Client: The target is a carrier domain-containing protein from Actinomycetes, possibly just one domain of it, and the site is largely helical. Its sequence: MHEITVTEVGEFLRGLAERLDLDLDGVEITAASLLEEDLEMDSLNLMDFLVMLERKYQVKITDENLREVDTVADVVTLLNELTRASTVAN

My starting antibody Fv: VH: QVQLVESGGGVVQPGRSLRLSCAASGFTFSDYPMHWVRQAPGKGLEWVAVIRSDGSKKYYTDSVKGRFTISRDNSKNTLYLQMNTLRAEDTAVYYCARHLFGISDTIYSYLDVWGKGTTVTVSS VL: DIQMTQSPSSLSASVGDRVTITCRASQSDYGPYNWYQQKPGKAPKLLIYAASSLQSGVPSRFSGSGSGTDFTLTISSLQPEDFATYYCQQFSSTSSTFGGGTKVEIK

Consultant: The site has a hydrophobic patch of Leu44, Met47, Leu50 and Val51, bordered by charged residues such as Arg19, Asp21, Asp42, Asp48 and Arg55. All structures and binding verdicts here come from computation, not experiment. H: and L: mark the antibody's heavy and light chains, each numbered sequentially; unprefixed residues are the target's.

Client: Round one is H:Ile107Met in CDR-H3, where isoleucine rests on Met47, Leu50 and Val51. What happens?

Consultant: Computed binding stays about level, so the start remains the running best. Methionine keeps those partners and reaches Glu54 and Ile61. A flexible hydrophobic chain seems acceptable here, but its reach brings no advantage.

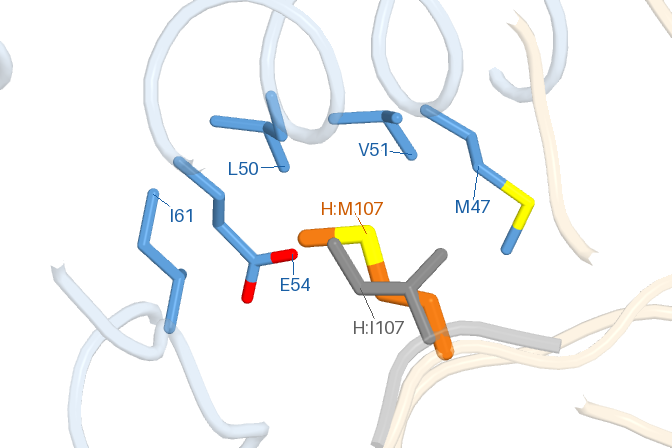
H:Ile107Met beside Met47, Leu50 and Val51, with the old side chain gray, the new one orange and target residues blue. Here and below, any dashes link polar atoms that lie close in one sampled model; only those that persist from model to model count as bonds in the text.

Client: What about H:Ile107Val with H:Asp105Lys? That aspartate only grazes Lys60, Thr62 and Asp63.

Consultant: The pair ranks worse. Valine loses Leu50, the lysine stays peripheral, and L:Tyr30 comes off Arg19. Thinner packing or a positive charge near Lys60 could be responsible.

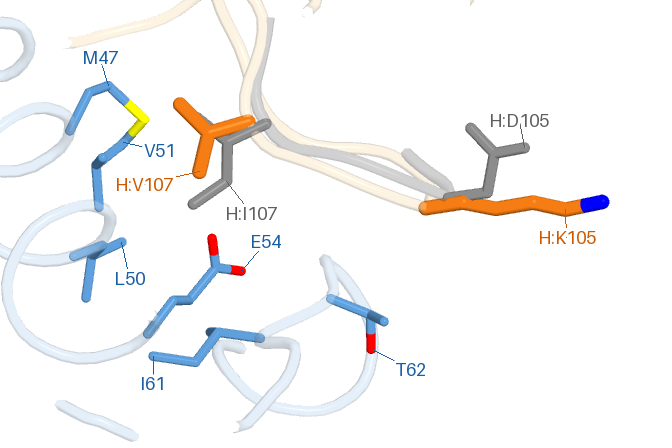
H:Ile107Val and H:Asp105Lys, with Met47, Leu50, Val51 and Thr62.

Client: Next, H:Tyr59Arg with H:Phe101Glu. The CDR-H2 tyrosine packs against and hydrogen-bonds to Asp21; the CDR-H3 phenylalanine covers Ser43, Leu44 and Met47.

Consultant: This is far less likely to bind, by the model, and no reliable pose emerges. Burying a carboxylate against hydrophobic residues is probably costly, though either substitution could be to blame.

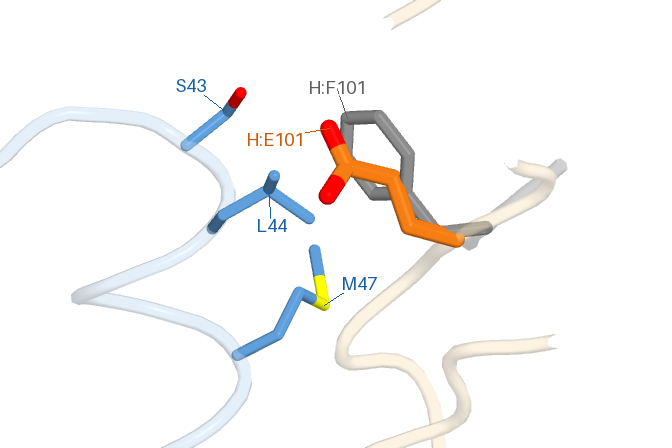
H:Phe101Glu laid onto the earlier pose, with Ser43, Leu44 and Met47.

Client: And H:Pro33Tyr in CDR-H1, where proline touches Leu44?

Consultant: The predicted effect is negative. Tyrosine still meets Leu44, but H:Arg52 stops packing on Asp42 and L:Tyr30 leaves Met52. The larger ring may disturb how its neighbours sit.

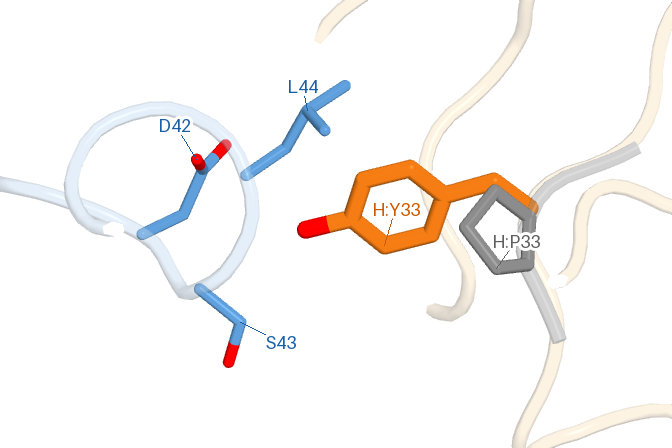
H:Pro33Tyr next to Asp42, Ser43 and Leu44.

Client: H:Gly102 in CDR-H3 just brushes Met47. How does H:Gly102Arg fare?

Consultant: Computed binding goes down sharply. Arginine finds no stable partner, while H:Ile103 loses Thr62 and H:Ile107 loses Leu50 and Val51. The loop may need glycine's small size or backbone freedom to seat those isoleucines.

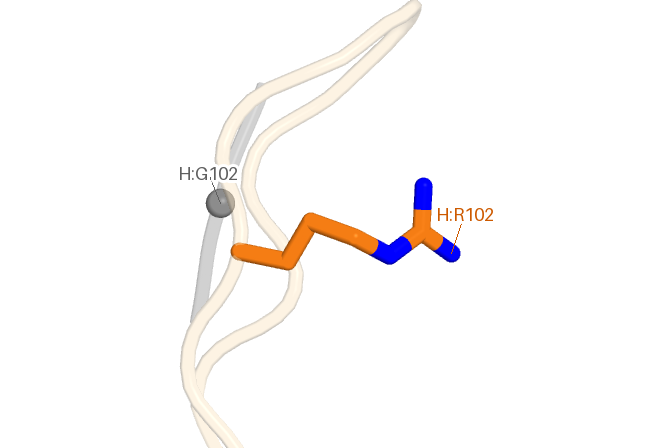
H:Gly102Arg, with no target residue close enough to draw.

Client: Now H:Ser104Gly with L:Tyr30Trp. The serine makes a backbone-to-backbone hydrogen bond with Asp63; the CDR-L1 tyrosine lies on Arg19, Asp48 and Met52.

Consultant: Together they are predicted to improve binding, and this becomes the running best. Glycine keeps the Asp63 bond, which needs no side chain. Tryptophan packs on Arg19, and its backbone bonds to Arg55. Nearby, L:Ser28 gains a backbone bond to Arg55 and L:Asp29 a salt bridge to Arg19. CDR-L1 may sit more snugly, but neither substitution can be credited alone.

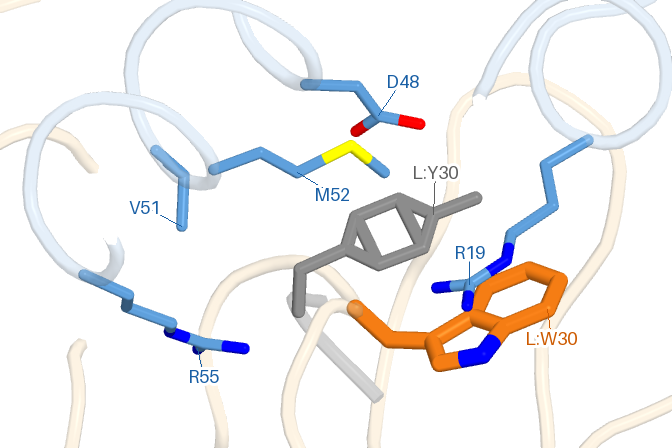
L:Tyr30Trp among Arg19, Asp48, Met52 and Arg55.

Client: On that design, what about H:Phe101Val with L:Gly31Tyr? The phenylalanine spans Ser43, Leu44 and Met47, while the glycine skims Asp48, Val51 and Arg55.

Consultant: It ranks much worse. Tyrosine packs on Asp48 and Val51, but valine retains only Met47, and H:Lys57 loses its links to Asp42 and Asn45. Uncovering Leu44 may be the cost, or the new ring may displace the binder.

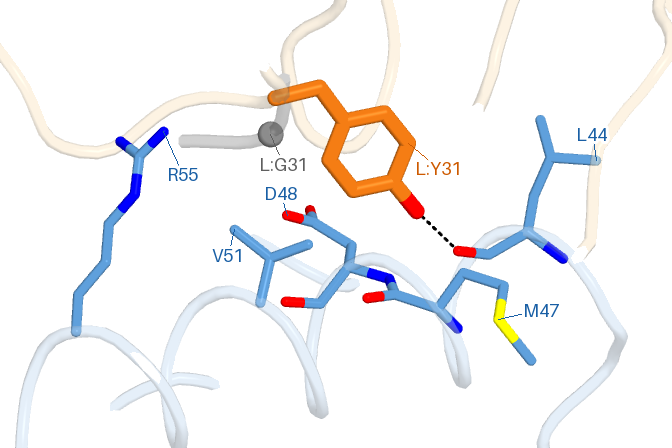
L:Gly31Tyr near Met47, Asp48, Val51 and Arg55.

Client: And H:Ile107Val alone? In the running best, isoleucine touches Leu50 and Val51.

Consultant: The predicted effect is strongly negative. Valine contacts Met47 and Val51 but again misses Leu50. Being one carbon shorter, it may fit this patch less well.

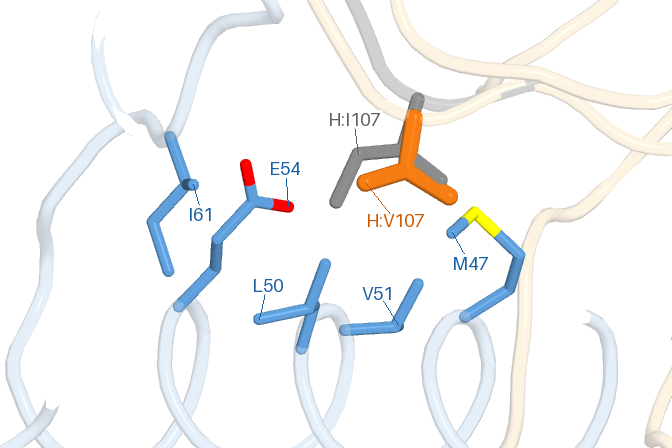
H:Ile107Val facing Met47, Leu50 and Val51.

Client: In CDR-L3, consider L:Ser92Tyr with L:Ser93Ala. L:Ser92 hardly reaches Asp48; L:Ser93 packs on Leu44 and Asp48 and hydrogen-bonds to Asn45 and Asp48.

Consultant: Computed binding goes down steeply. Tyrosine bonds to Arg19 and packs on it and Met52. Alanine keeps Leu44 and a backbone bond to Asp48, but has no hydroxyl for the side-chain bonds. That loss plausibly outweighs the gains, although the tyrosine could itself be harmful.

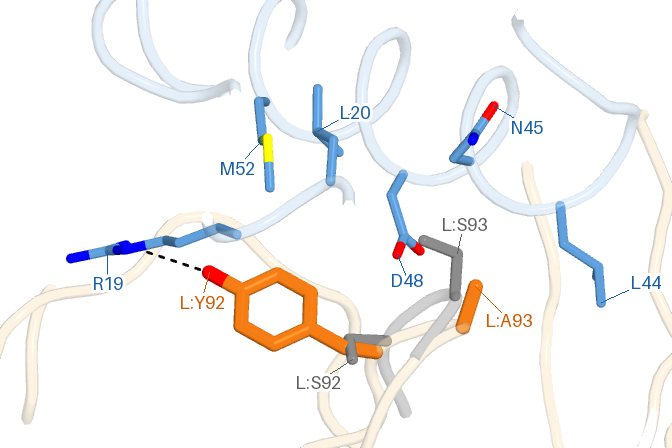
L:Ser93Ala and L:Ser92Tyr, with Arg19, Leu44, Asn45, Asp48 and Met52.

Client: What if H:Ile107Tyr accompanies L:Ser93His, replacing the isoleucine on Leu50 and Val51 and the serine bonded to Asn45 and Asp48?

Consultant: They are predicted to impair binding severely. Tyrosine packs on Met47 and Val51 and bonds to Asp48, but loses Leu50. Histidine makes only glancing contacts, and the H:Lys57 salt bridge and H:Gly104 backbone bond disappear. Either ring may be too bulky for its place.

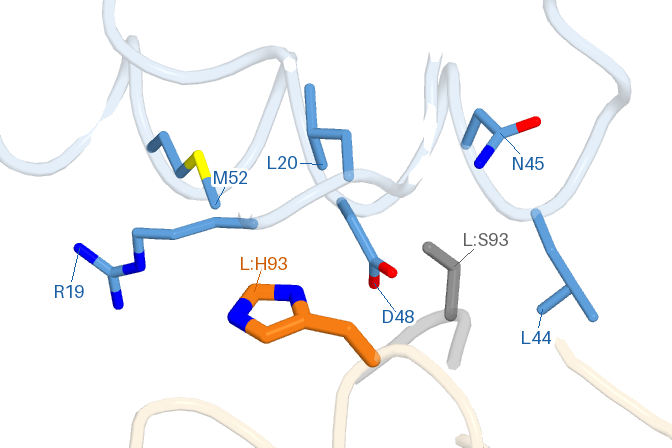
L:Ser93His near Arg19, Leu20, Asn45 and Asp48.

Client: How about H:Tyr59Val by itself, replacing the side chain that rests on and bonds to Asp21?

Consultant: By the model, it is much less likely to bind, with no trustworthy pose. Valine has neither the ring's reach nor its hydroxyl, which suggests the Asp21 contact helps anchor the antibody.

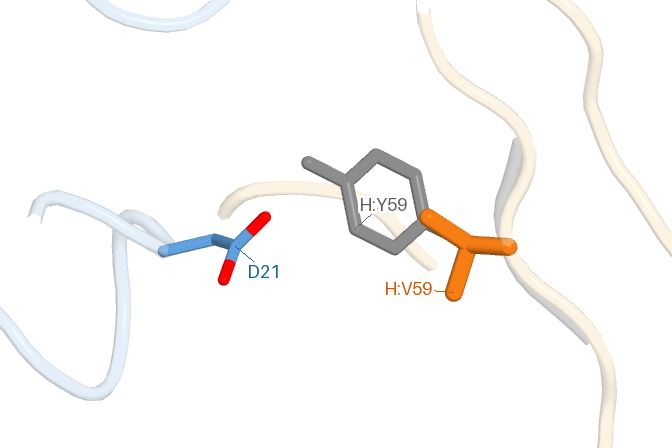
H:Tyr59Val overlaid on the earlier pose beside Asp21.

Client: And H:Ile107Leu, an isomer of the residue on Leu50 and Val51?

Consultant: That ranks far worse. Leucine touches Met47, Leu50, Val51 and Glu54, so the contacts do not explain it. Given methionine's earlier result, exact shape may matter more than hydrophobicity alone.

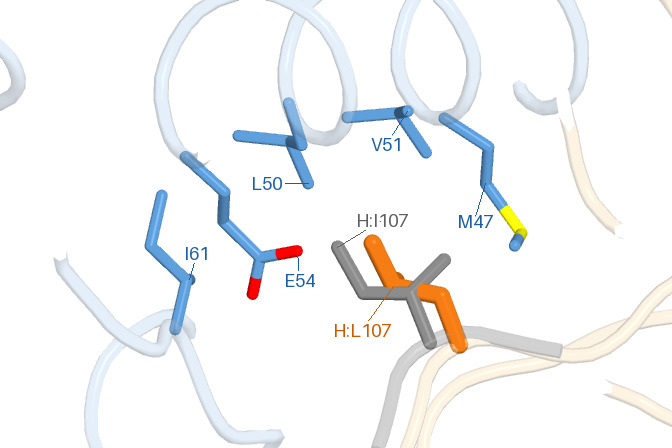
H:Ile107Leu against Met47, Leu50, Val51 and Glu54.

Client: Take H:Tyr59Glu with H:Phe101Leu, changing the rings on Asp21 and on Ser43, Leu44 and Met47.

Consultant: Computed binding goes down a long way, and the pose is uncertain. Glutamate could repel Asp21. Since replacing that tyrosine alone is already damaging, this says little about the leucine.

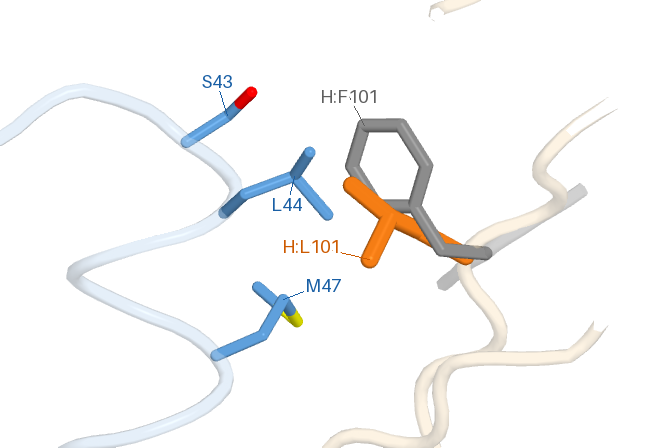
H:Phe101Leu placed on the earlier pose, with Ser43, Leu44 and Met47.

Client: What about H:Lys57Asp with H:Tyr59Asn? The lysine forms a salt bridge with Asp42 and bonds to Asn45; the tyrosine holds Asp21.

Consultant: The predicted effect is heavily negative, with no dependable placement. Aspartate would face an acidic surface, and asparagine may fall short of Asp21. Their shares cannot be separated.

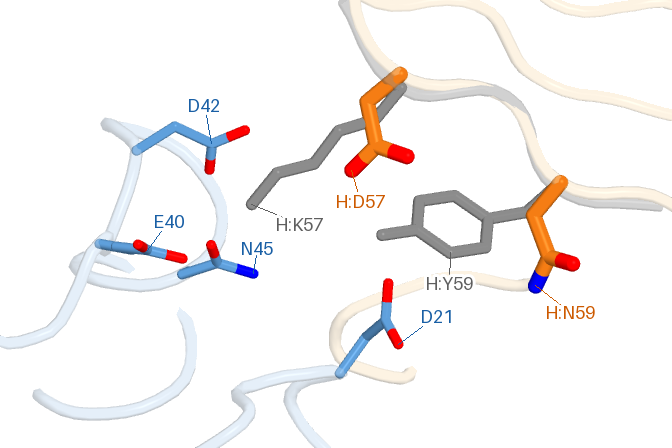
H:Lys57Asp and H:Tyr59Asn on the earlier pose, with Asp21, Glu40, Asp42 and Asn45.

Client: In CDR-L1, L:Pro32 makes only slight contact with Val51. What does L:Pro32Phe do?

Consultant: It is more likely to bind, by the model, and becomes the running best. Phenylalanine packs on Met47 and Val51, probably burying hydrophobic surface that proline left uncovered. H:Ile103 adds Asp63 and Leu66, and the H:Asp105 backbone bonds to Lys60, while the hydrogen bonds from H:Lys57, H:Gly104 and L:Ser28 lapse.

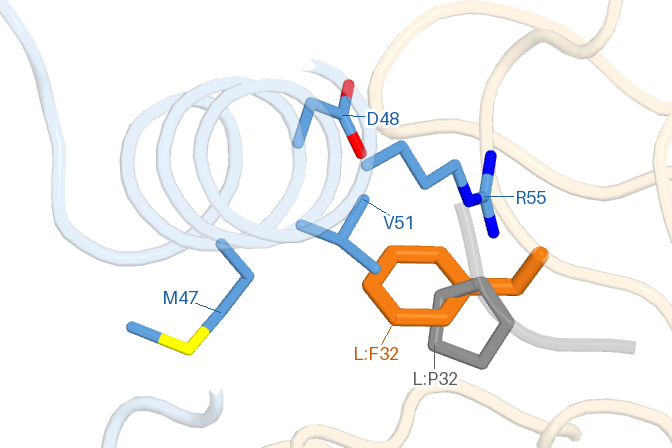
L:Pro32Phe beside Met47, Asp48, Val51 and Arg55.

Client: From there, consider H:Leu100Asn with L:Trp30Phe. The CDR-H3 leucine has no lasting target contact; the tryptophan now lies on Leu16, Arg19, Leu20, Asp48 and Met52.

Consultant: Computed binding is essentially unchanged, so the running best stands. Phenylalanine keeps the same partners and asparagine stays off the target, though H:Ile107 loses Val51. The smaller ring appears sufficient.

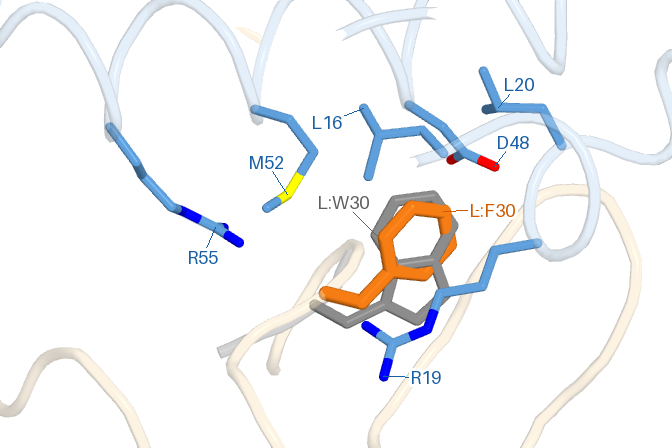
L:Trp30Phe with Leu16, Arg19, Leu20, Asp48 and Met52.

Client: And L:Trp30Phe, at that same patch, with H:Tyr110His, where the CDR-H3 tyrosine has no consistent target partner?

Consultant: It ranks about the same. Phenylalanine again preserves the packing, and histidine does not engage the target, which probably explains why little shifts.

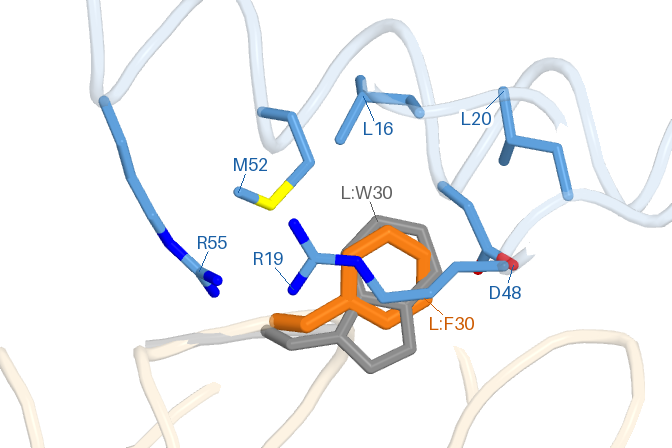
L:Trp30Phe amid Leu16, Arg19, Leu20 and Met52.

Client: What about L:Trp30Phe alone, replacing the indole on Leu16, Arg19, Leu20, Asp48 and Met52?

Consultant: The predicted effect is neutral, and tryptophan stays. The contacts are the same, suggesting that aromatic packing matters here more than the indole itself.

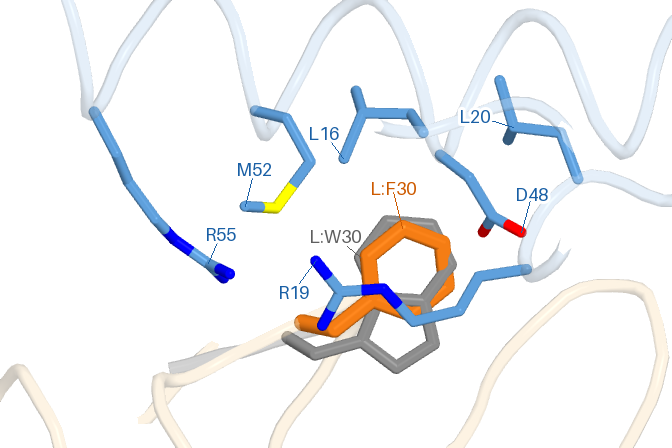
L:Trp30Phe near Arg19, Asp48, Met52 and Arg55.

Client: Which design is best overall?

Consultant: The one carrying H:Ser104Gly, L:Tyr30Trp and L:Pro32Phe. It ranks better than the start, and its predicted interface is confident. Its sequence: VH: QVQLVESGGGVVQPGRSLRLSCAASGFTFSDYPMHWVRQAPGKGLEWVAVIRSDGSKKYYTDSVKGRFTISRDNSKNTLYLQMNTLRAEDTAVYYCARHLFGIGDTIYSYLDVWGKGTTVTVSS VL: DIQMTQSPSSLSASVGDRVTITCRASQSDWGFYNWYQQKPGKAPKLLIYAASSLQSGVPSRFSGSGSGTDFTLTISSLQPEDFATYYCQQFSSTSSTFGGGTKVEIK

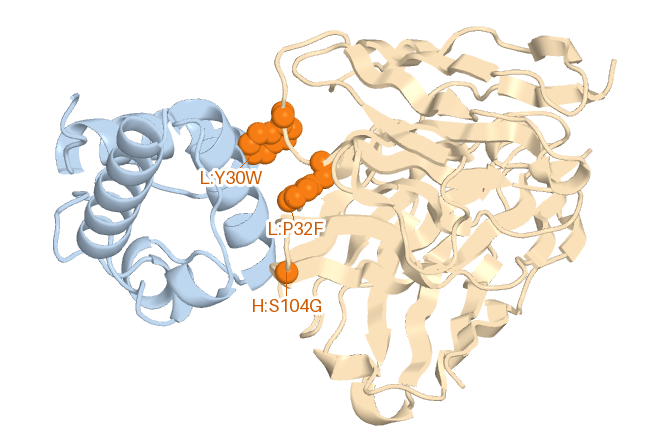
The final complex, target pale blue and binder pale orange, with side chains that differ from the start as orange spheres.

Client: So what does this target want from a binder?

Consultant: The predictions favor well-fitted hydrophobic cover: H:Phe101 over Leu44 and Met47, H:Ile103 on Met47 and Leu66, H:Ile107 on Leu50 and Val51, and L:Phe32 on Met47 and Val51. Tryptophan or phenylalanine suits L:30, against Arg19 and Met52. Around the rim, they favor H:Tyr59 at Asp21, positive H:Arg52 and H:Lys57 at Asp42, and the small L:Ser93 hydroxyl at Asp48, though evidence for H:Phe101, H:Lys57 and L:Ser93 comes from paired substitutions, and H:Arg52 and H:Ile103 are never varied.

They disfavor replacing H:Tyr59, putting bulky residues at H:Pro33 or H:Gly102, and treating valine or leucine as equivalents of H:Ile107. Acidic side chains facing the acidic rim also look risky, and extra contacts alone do not ensure better predicted binding.